Biochemist: The target is a bacterial CRM domain-containing protein.

Target sequence: MTLNKAQLKTLKQLSHHLEPIILMGGKGLTEAVHKEIDLALDSHELIKIKLSSKEKAEKELLAETICKKHDATLIAQIGHVITIYRKSQKPSDSEGA

Starting binder: ESFEEGLSEEEREAFREGLRLYRRFYRKIGLEPSAGIRSSVYAYFKNPKEFSSFIRYLREYLQ

Co-folded model of the target and the binder:
């Protein structure tokens, strides 16, 4: 699924009101972190991740690696934090439709 | 139902309001909310320093 330009902008604005729910430790992007990311995306769709690296090139590589591995869209990257989005595979919420 | 277990009445009302607003927000921007949307709102409530700003943003957006 591809988000349009307006959706990307609005999700970026909303993301300012969320806390990072995944904090990468000194071991970096481990298999345990990947599993945590997958579960968080399936539960919440829009998540913030605090990256383990201070280096610009390494942060960009981490962001690219995470988004590619999890088929997620990069919403924002500010400092050591990225916000990513992936539609959940859970069925639609029919309540309030 | 399990999302409301152990919550005060004030917390339950805040959760229900957040869920109502978040569903409306999703649909207004053209996204289909999944069944997991309730757990998303619950997760945001468990981080209270951001919950009030989250609700305020949604209300302002939906005006």
């Amino acid at each position: 699924m591809t988000l349009n330009k307006a959706q990307l902008k609005t999700l970026k604005q909303l993301s300012h009101h969320l806390e990072p729910i995944i904090l990468m430790g000194g071991k970096g992007l481990t298999e345990a972190v990947h599993k945590e990311i997958d579960l968080a995306l399936d539960s919440h769709e829009l998540i913030k991740i605090k990256l383990s690296s201070k280096e610009k090139a390494e942060k960009e590589l981490l962001a690219e690696t995470i988004c590619k591995k999890h088929d997620a869209t990069l919403i924002a990257q500010i400092g050591h934090v990225i916000t990513i989005y992936r539609k959940s595979q859970k069925p639609s919420d029919s309540e309030g439709a | 139902e399990s999302f409301e277990e152990g919550l005060s009445e004030e917390e339950r009302e805040a959760f229900r309001e957040g869920l109502r607003l978040y569903r409306r927000f999703y649909r207004k921007i053209g996204l289909e909310p999944s069944a997991g949307i309730r757990s998303s709102v619950y997760a945001y409530f468990k981080n209270p320093k951001e919950f009030s700003s989250f609700i305020r943003y949604l209300r302002e957006y939906l005006q």

All structures and binding effects discussed here are predicted by computation, not measured.

What happens when the binder gets S34E and Y44I?

Structural biologist: Loop residue Ser34 only grazes the target, while Tyr44, in helix 2, rests on target Leu18 and hydrogen-bonds to the Leu46 backbone. The variant ranks far worse. Glu34 lies against target His44 and Glu45, and Ile44 keeps Leu18 but loses the bond. Neighboring acids or the missing hydroxyl could be responsible.

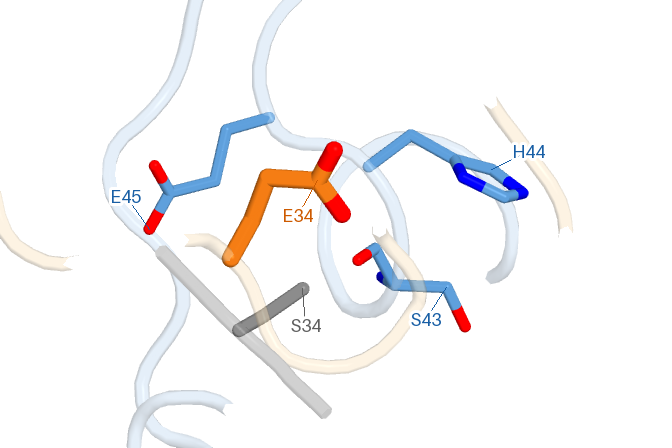
S34E near target Ser43, His44 and Glu45, with the old binder overlaid on the new pose (old side chain gray, new orange, target blue). These views use one predicted model apiece and draw its polar contacts as dashes; a bond that most other predictions lack is treated as absent in the text.

Biochemist: What about K49R with E50N, in helix 3?

Structural biologist: Lys49 has no stable contact, and Glu50 sits against target Leu18 and Glu19. This pair ranks better and becomes the template. Asn50 hydrogen-bonds to Glu19 while Arg49 stays unengaged, so relief of charge repulsion is the likely reason.

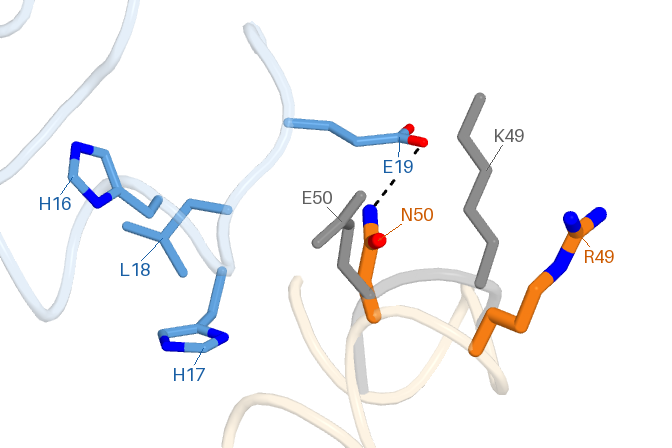
E50N and K49R, with target His17, Leu18 and Glu19.

Biochemist: And Y26G with R27Y, in helix 1?

Structural biologist: Tyr26 hydrogen-bonds to target Glu45, and Arg27 brushes Asp93. The result ranks far worse, with no reliable placement of the binder. Glycine removes that bond and may loosen the helix, though Tyr27 could contribute.

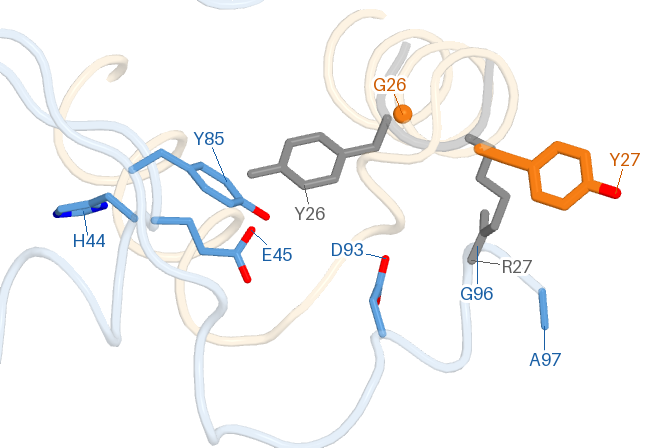
Y26G and R27Y overlaid on the earlier pose, near target Glu45, Tyr85 and Asp93.

Biochemist: How do S53T and Y57Q fare?

Structural biologist: In helix 3, Ser53 hydrogen-bonds to target His17, and Tyr57 covers Gln13, Leu14 and His17, bonding to Gln13. The replacements are predicted to destabilize the complex greatly, leaving its arrangement uncertain. Losing the ring over that helical surface is a plausible cause.

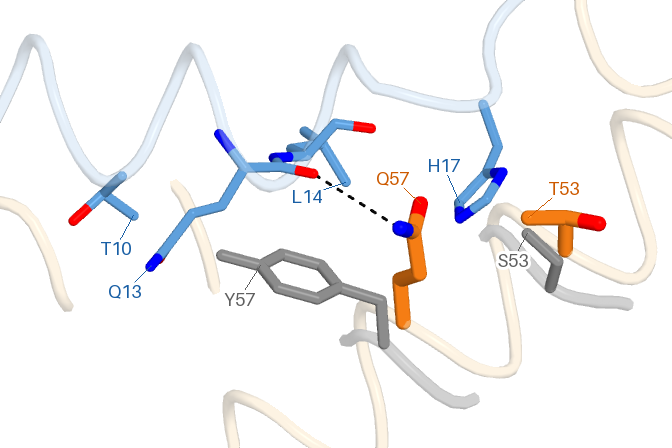
Y57Q and S53T, with target Gln13, Leu14 and His17.

Biochemist: Suppose S40A is paired with Y57F?

Structural biologist: Ser40, in helix 2, hydrogen-bonds to target His44 and the Ser43 backbone, and Tyr57 has its Gln13 bond. This ranks worse. Phe57 keeps the packing without the bond, and Ala40 bonds to His44 only through its backbone. Either lost hydroxyl might matter.

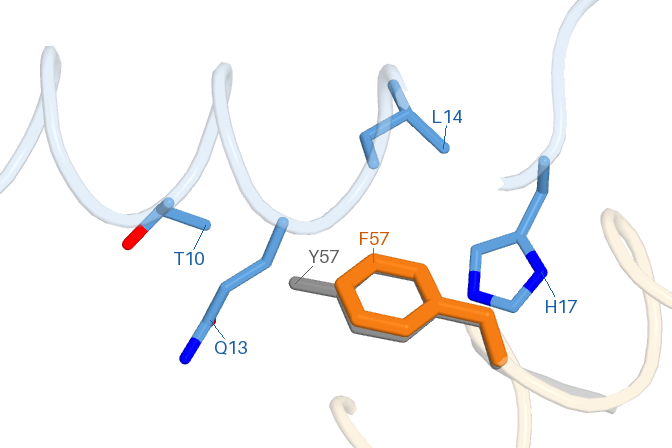
Y57F, with target Gln13, Leu14 and His17.

Biochemist: And N50G with Y57F?

Structural biologist: Asn50 bonds to target Glu19, and Tyr57 to Gln13. The ranking is essentially unchanged, so the template stays. Gly50 hardly reaches the target, and Phe57 still packs. Neither bond seems essential, although binder Tyr44 gains one to the target Leu46 backbone, which may compensate.

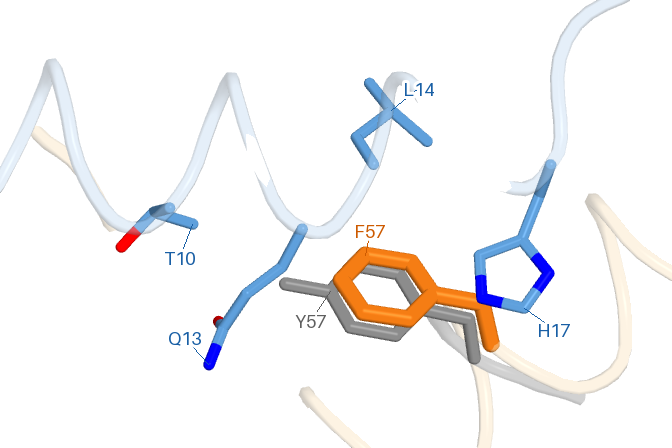
Y57F beside target Thr10, Gln13, Leu14 and His17.

Biochemist: What does A43L with Y57F do?

Structural biologist: Ala43, in helix 2, just skims target His44, while Tyr57 lies across Gln13, Leu14 and His17. The pair is predicted to stabilize the complex, and both enter the template. Leu43 reaches Ile21 and His44, and Phe57 keeps the ring contacts. The added nonpolar packing probably helps, though A43L is not tested alone.

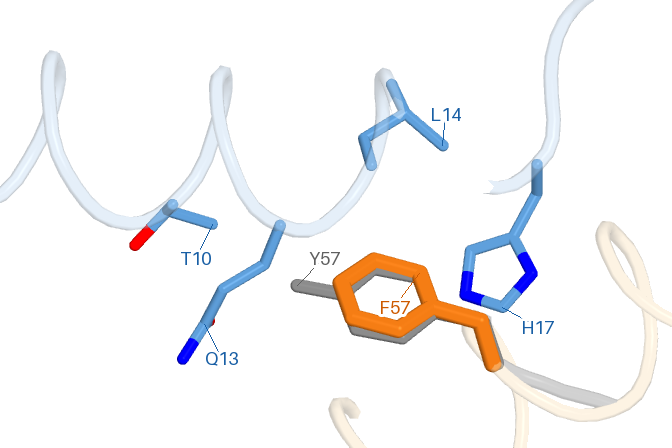
Y57F, shown with target Gln13, Leu14 and His17.

Biochemist: What about A35L and S53A?

Structural biologist: Loop residue Ala35 touches target Pro91 and shares a backbone hydrogen bond with it, and Ser53 bonds to His17. The variant ranks worse. Leu35 keeps its bond and adds contact with Asp93, but Ala53 merely touches His17. The lost bond or a greasy side chain beside an acid may explain it.

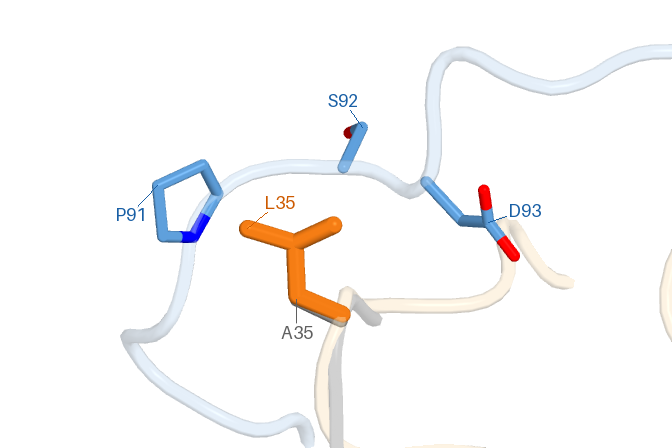
A35L, with target Pro91, Ser92 and Asp93.

Biochemist: And S53Y with F57N?

Structural biologist: Ser53 engages target His17, and Phe57 covers Gln13, Leu14 and His17. This combination ranks far worse and yields no dependable binding geometry. Tyrosine may crowd His17, while small, polar asparagine would cover Leu14 poorly.

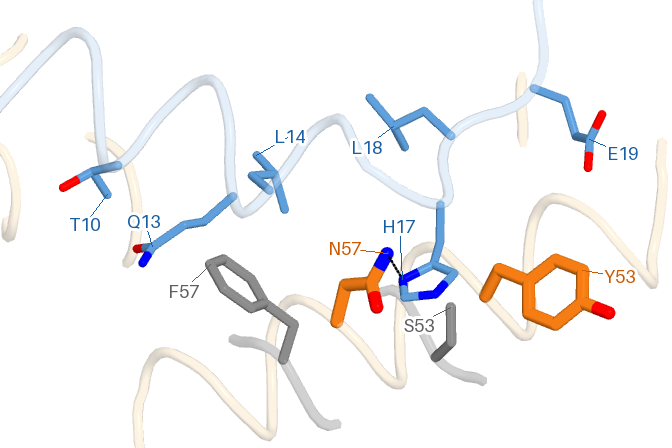
F57N and S53Y, with target Gln13, Leu14, His17 and Leu18.

Biochemist: How about R23K with F57M?

Structural biologist: Arg23, in helix 1, forms a salt bridge with target Asp93, and Phe57 lies on the Leu14 patch. Strong destabilization of the complex is predicted. Met57 touches the same residues, but Lys23 loses the bridge, and binder Pro33 and Ala35 lose their backbone bonds to Asp93 and Pro91. Arginine may help secure that target loop, though methionine could also fit less well.

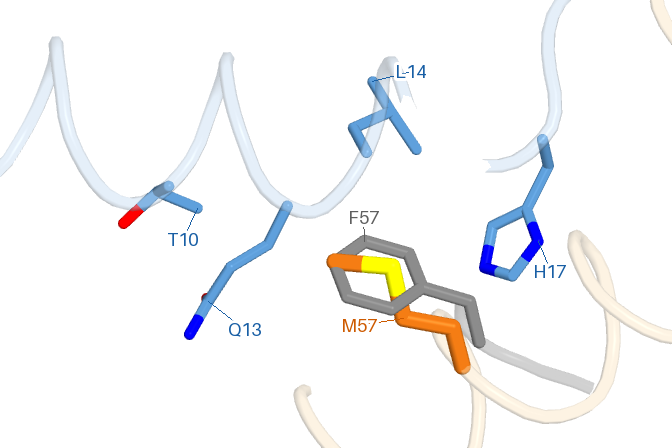
F57M, with target Gln13, Leu14 and His17.

Biochemist: What does Y26N do alone?

Structural biologist: Tyr26 supplies a hydrogen bond to target Glu45. The replacement ranks worse. Asn26 makes no lasting contact, presumably being too short, and binder Arg23 and Pro33 also let go of Asp93.

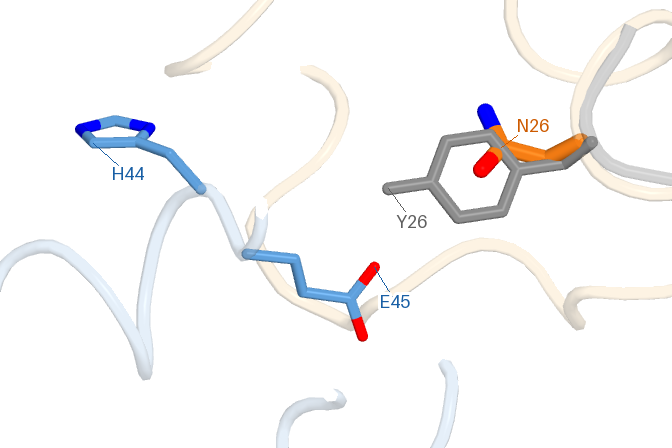
Y26N, with target His44 and Glu45.

Biochemist: And F54I?

Structural biologist: Phe54, in helix 3, rests on target Leu14. Isoleucine is predicted to destabilize the complex. It touches His17 instead, suggesting that the ring's reach toward Leu14 matters more than hydrophobicity alone.

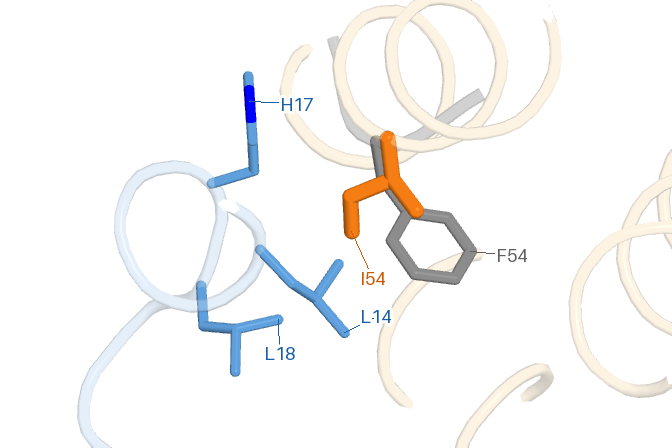
F54I, with target Leu14, His17 and Leu18.

Biochemist: What about L43A and N50E?

Structural biologist: Leu43 contacts target Ile21 and His44, and Asn50 bonds to Glu19. Restoring the starting residues ranks worse. Ala43 loses Ile21, and Glu50 again puts an acid beside Glu19. Both plausibly cost something.

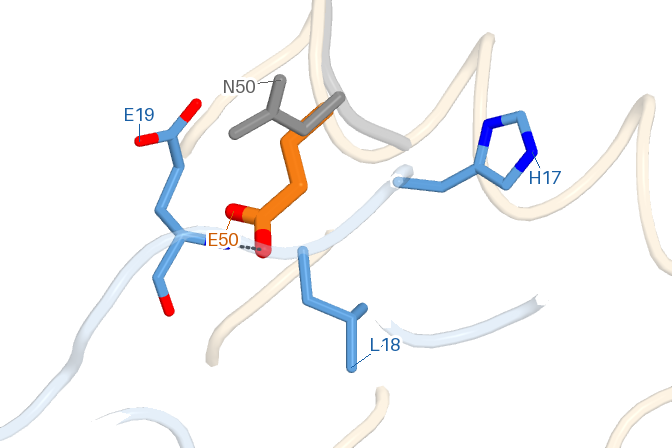
N50E, with target His17, Leu18 and Glu19.

Biochemist: How do G36E and S53N compare?

Structural biologist: Loop residue Gly36 scarcely meets target Ser43 and Lys90, while Ser53 bonds to His17. They rank about level with the template, which is retained. Glu36 gains a salt bridge to Lys90, but Asn53 lacks the His17 bond, and binder Pro33 and Ile37 lose Asp93. Gains and losses may cancel.

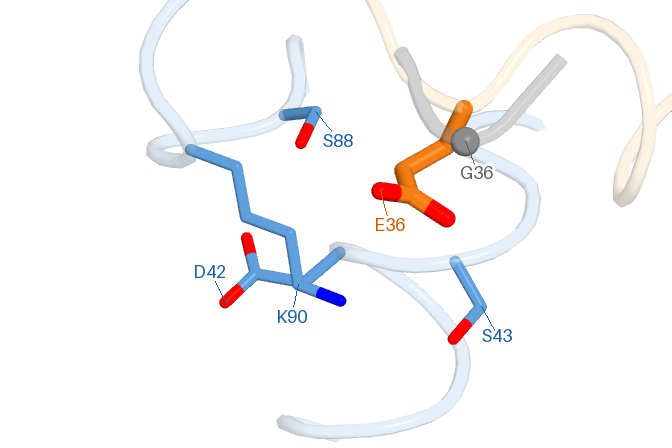
G36E, with target Ser43, Ser88 and Lys90.

Biochemist: And S40A with N50R?

Structural biologist: Ser40 bonds to target Ser43 and His44, and Asn50 to Glu19. The prediction is a destabilized complex. Ala40 only packs on His44, and Arg50 bonds to the His16 backbone without forming a salt bridge to Glu19. Both Ala40 variants rank worse, which casts suspicion on alanine without isolating it.

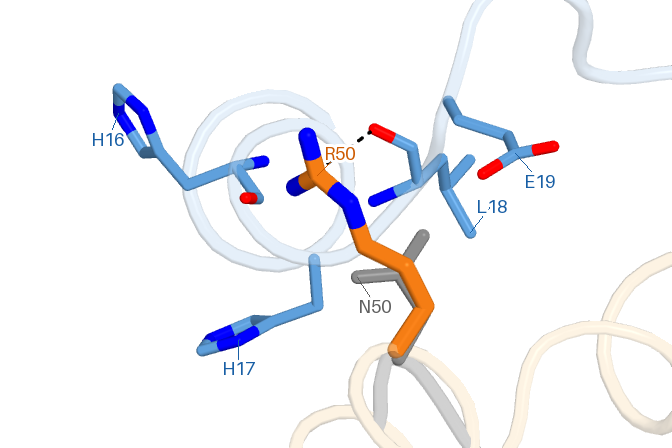
N50R, with target His16, His17 and Glu19.

Biochemist: What does S40Q do?

Structural biologist: It replaces the serine bonded to target Ser43 and His44. This variant ranks better and becomes the template. Gln40 gives up those bonds but lies along His44 and Glu45, while binder Leu31 gains target Leu11 and Leu43 gains Leu18. Broader packing appears to outweigh the lost bonds.

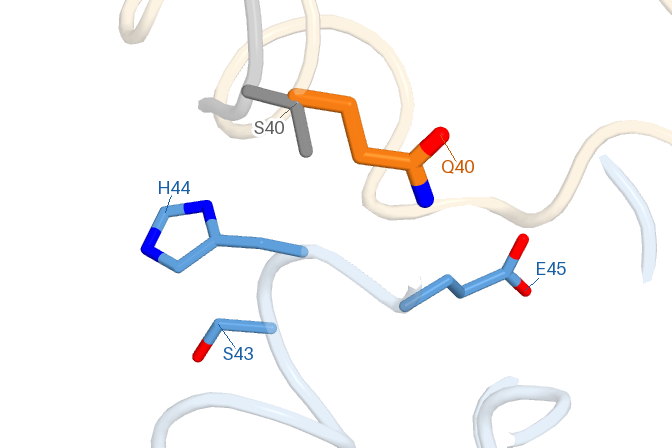
S40Q, with target Ser43, His44 and Glu45.

Biochemist: And S34Y with Y61Q?

Structural biologist: Ser34 lightly touches target Glu45 and the loop around Pro91, and Tyr61, in helix 3, rests on Thr10. The pair ranks worse. Tyr34 bonds to the His44 backbone, but binder Pro33 and Ala35 lose their backbone bonds to the target, and Gln61 largely leaves Thr10. Bulk at 34 may displace the loop, or the ring at 61 may be missed.

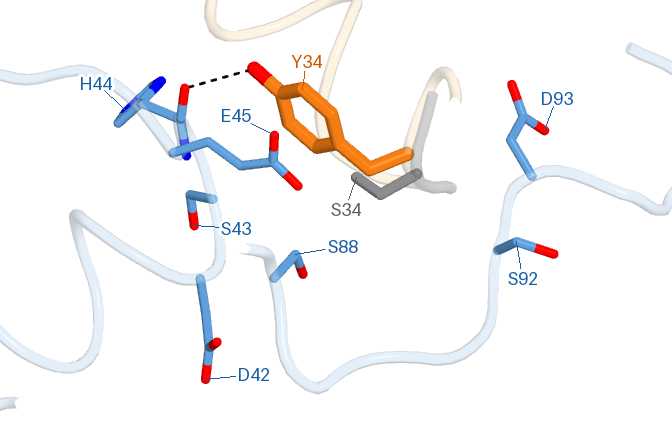
S34Y, with target His44, Glu45, Ser88 and Asp93.

Biochemist: Which design comes out best overall?

Structural biologist: The one carrying S40Q, A43L, K49R, E50N and Y57F. It ranks far better than the start, with a confidently predicted interface.

Final binder: ESFEEGLSEEEREAFREGLRLYRRFYRKIGLEPSAGIRSQVYLYFKNPRNFSSFIRFLREYLQ

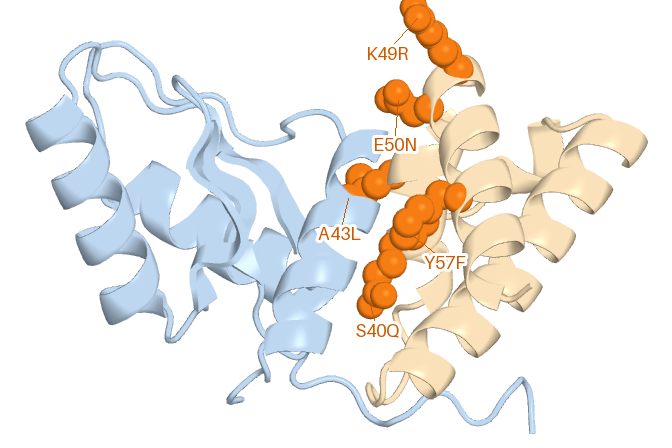
The final complex, with the target pale blue, the binder pale orange and the changed side chains as orange spheres.

Biochemist: So what does this target want from a binder?

Structural biologist: The predictions favor aromatic cover for the target helix from Thr10 to His17, supplied by binder Phe25, Phe54, Phe57 and Tyr61, with Tyr44 alongside on Leu18. They favor leucine at binder position 43 against target Ile21, glutamine at 40 along His44 and Glu45, and a neutral residue at 50 beside Glu19. Binder Tyr26 should reach target Glu45, Arg23 should pair with Asp93, and serine suits 53 beside His17.

They disfavor shortening Tyr26 or replacing the Phe54 ring with isoleucine. On evidence from paired replacements, they also argue against a nonaromatic residue at 57, an acid at 50, alanine at 40, and larger side chains at 34 and 35, where the binder's loop makes backbone bonds to target Pro91 and Asp93.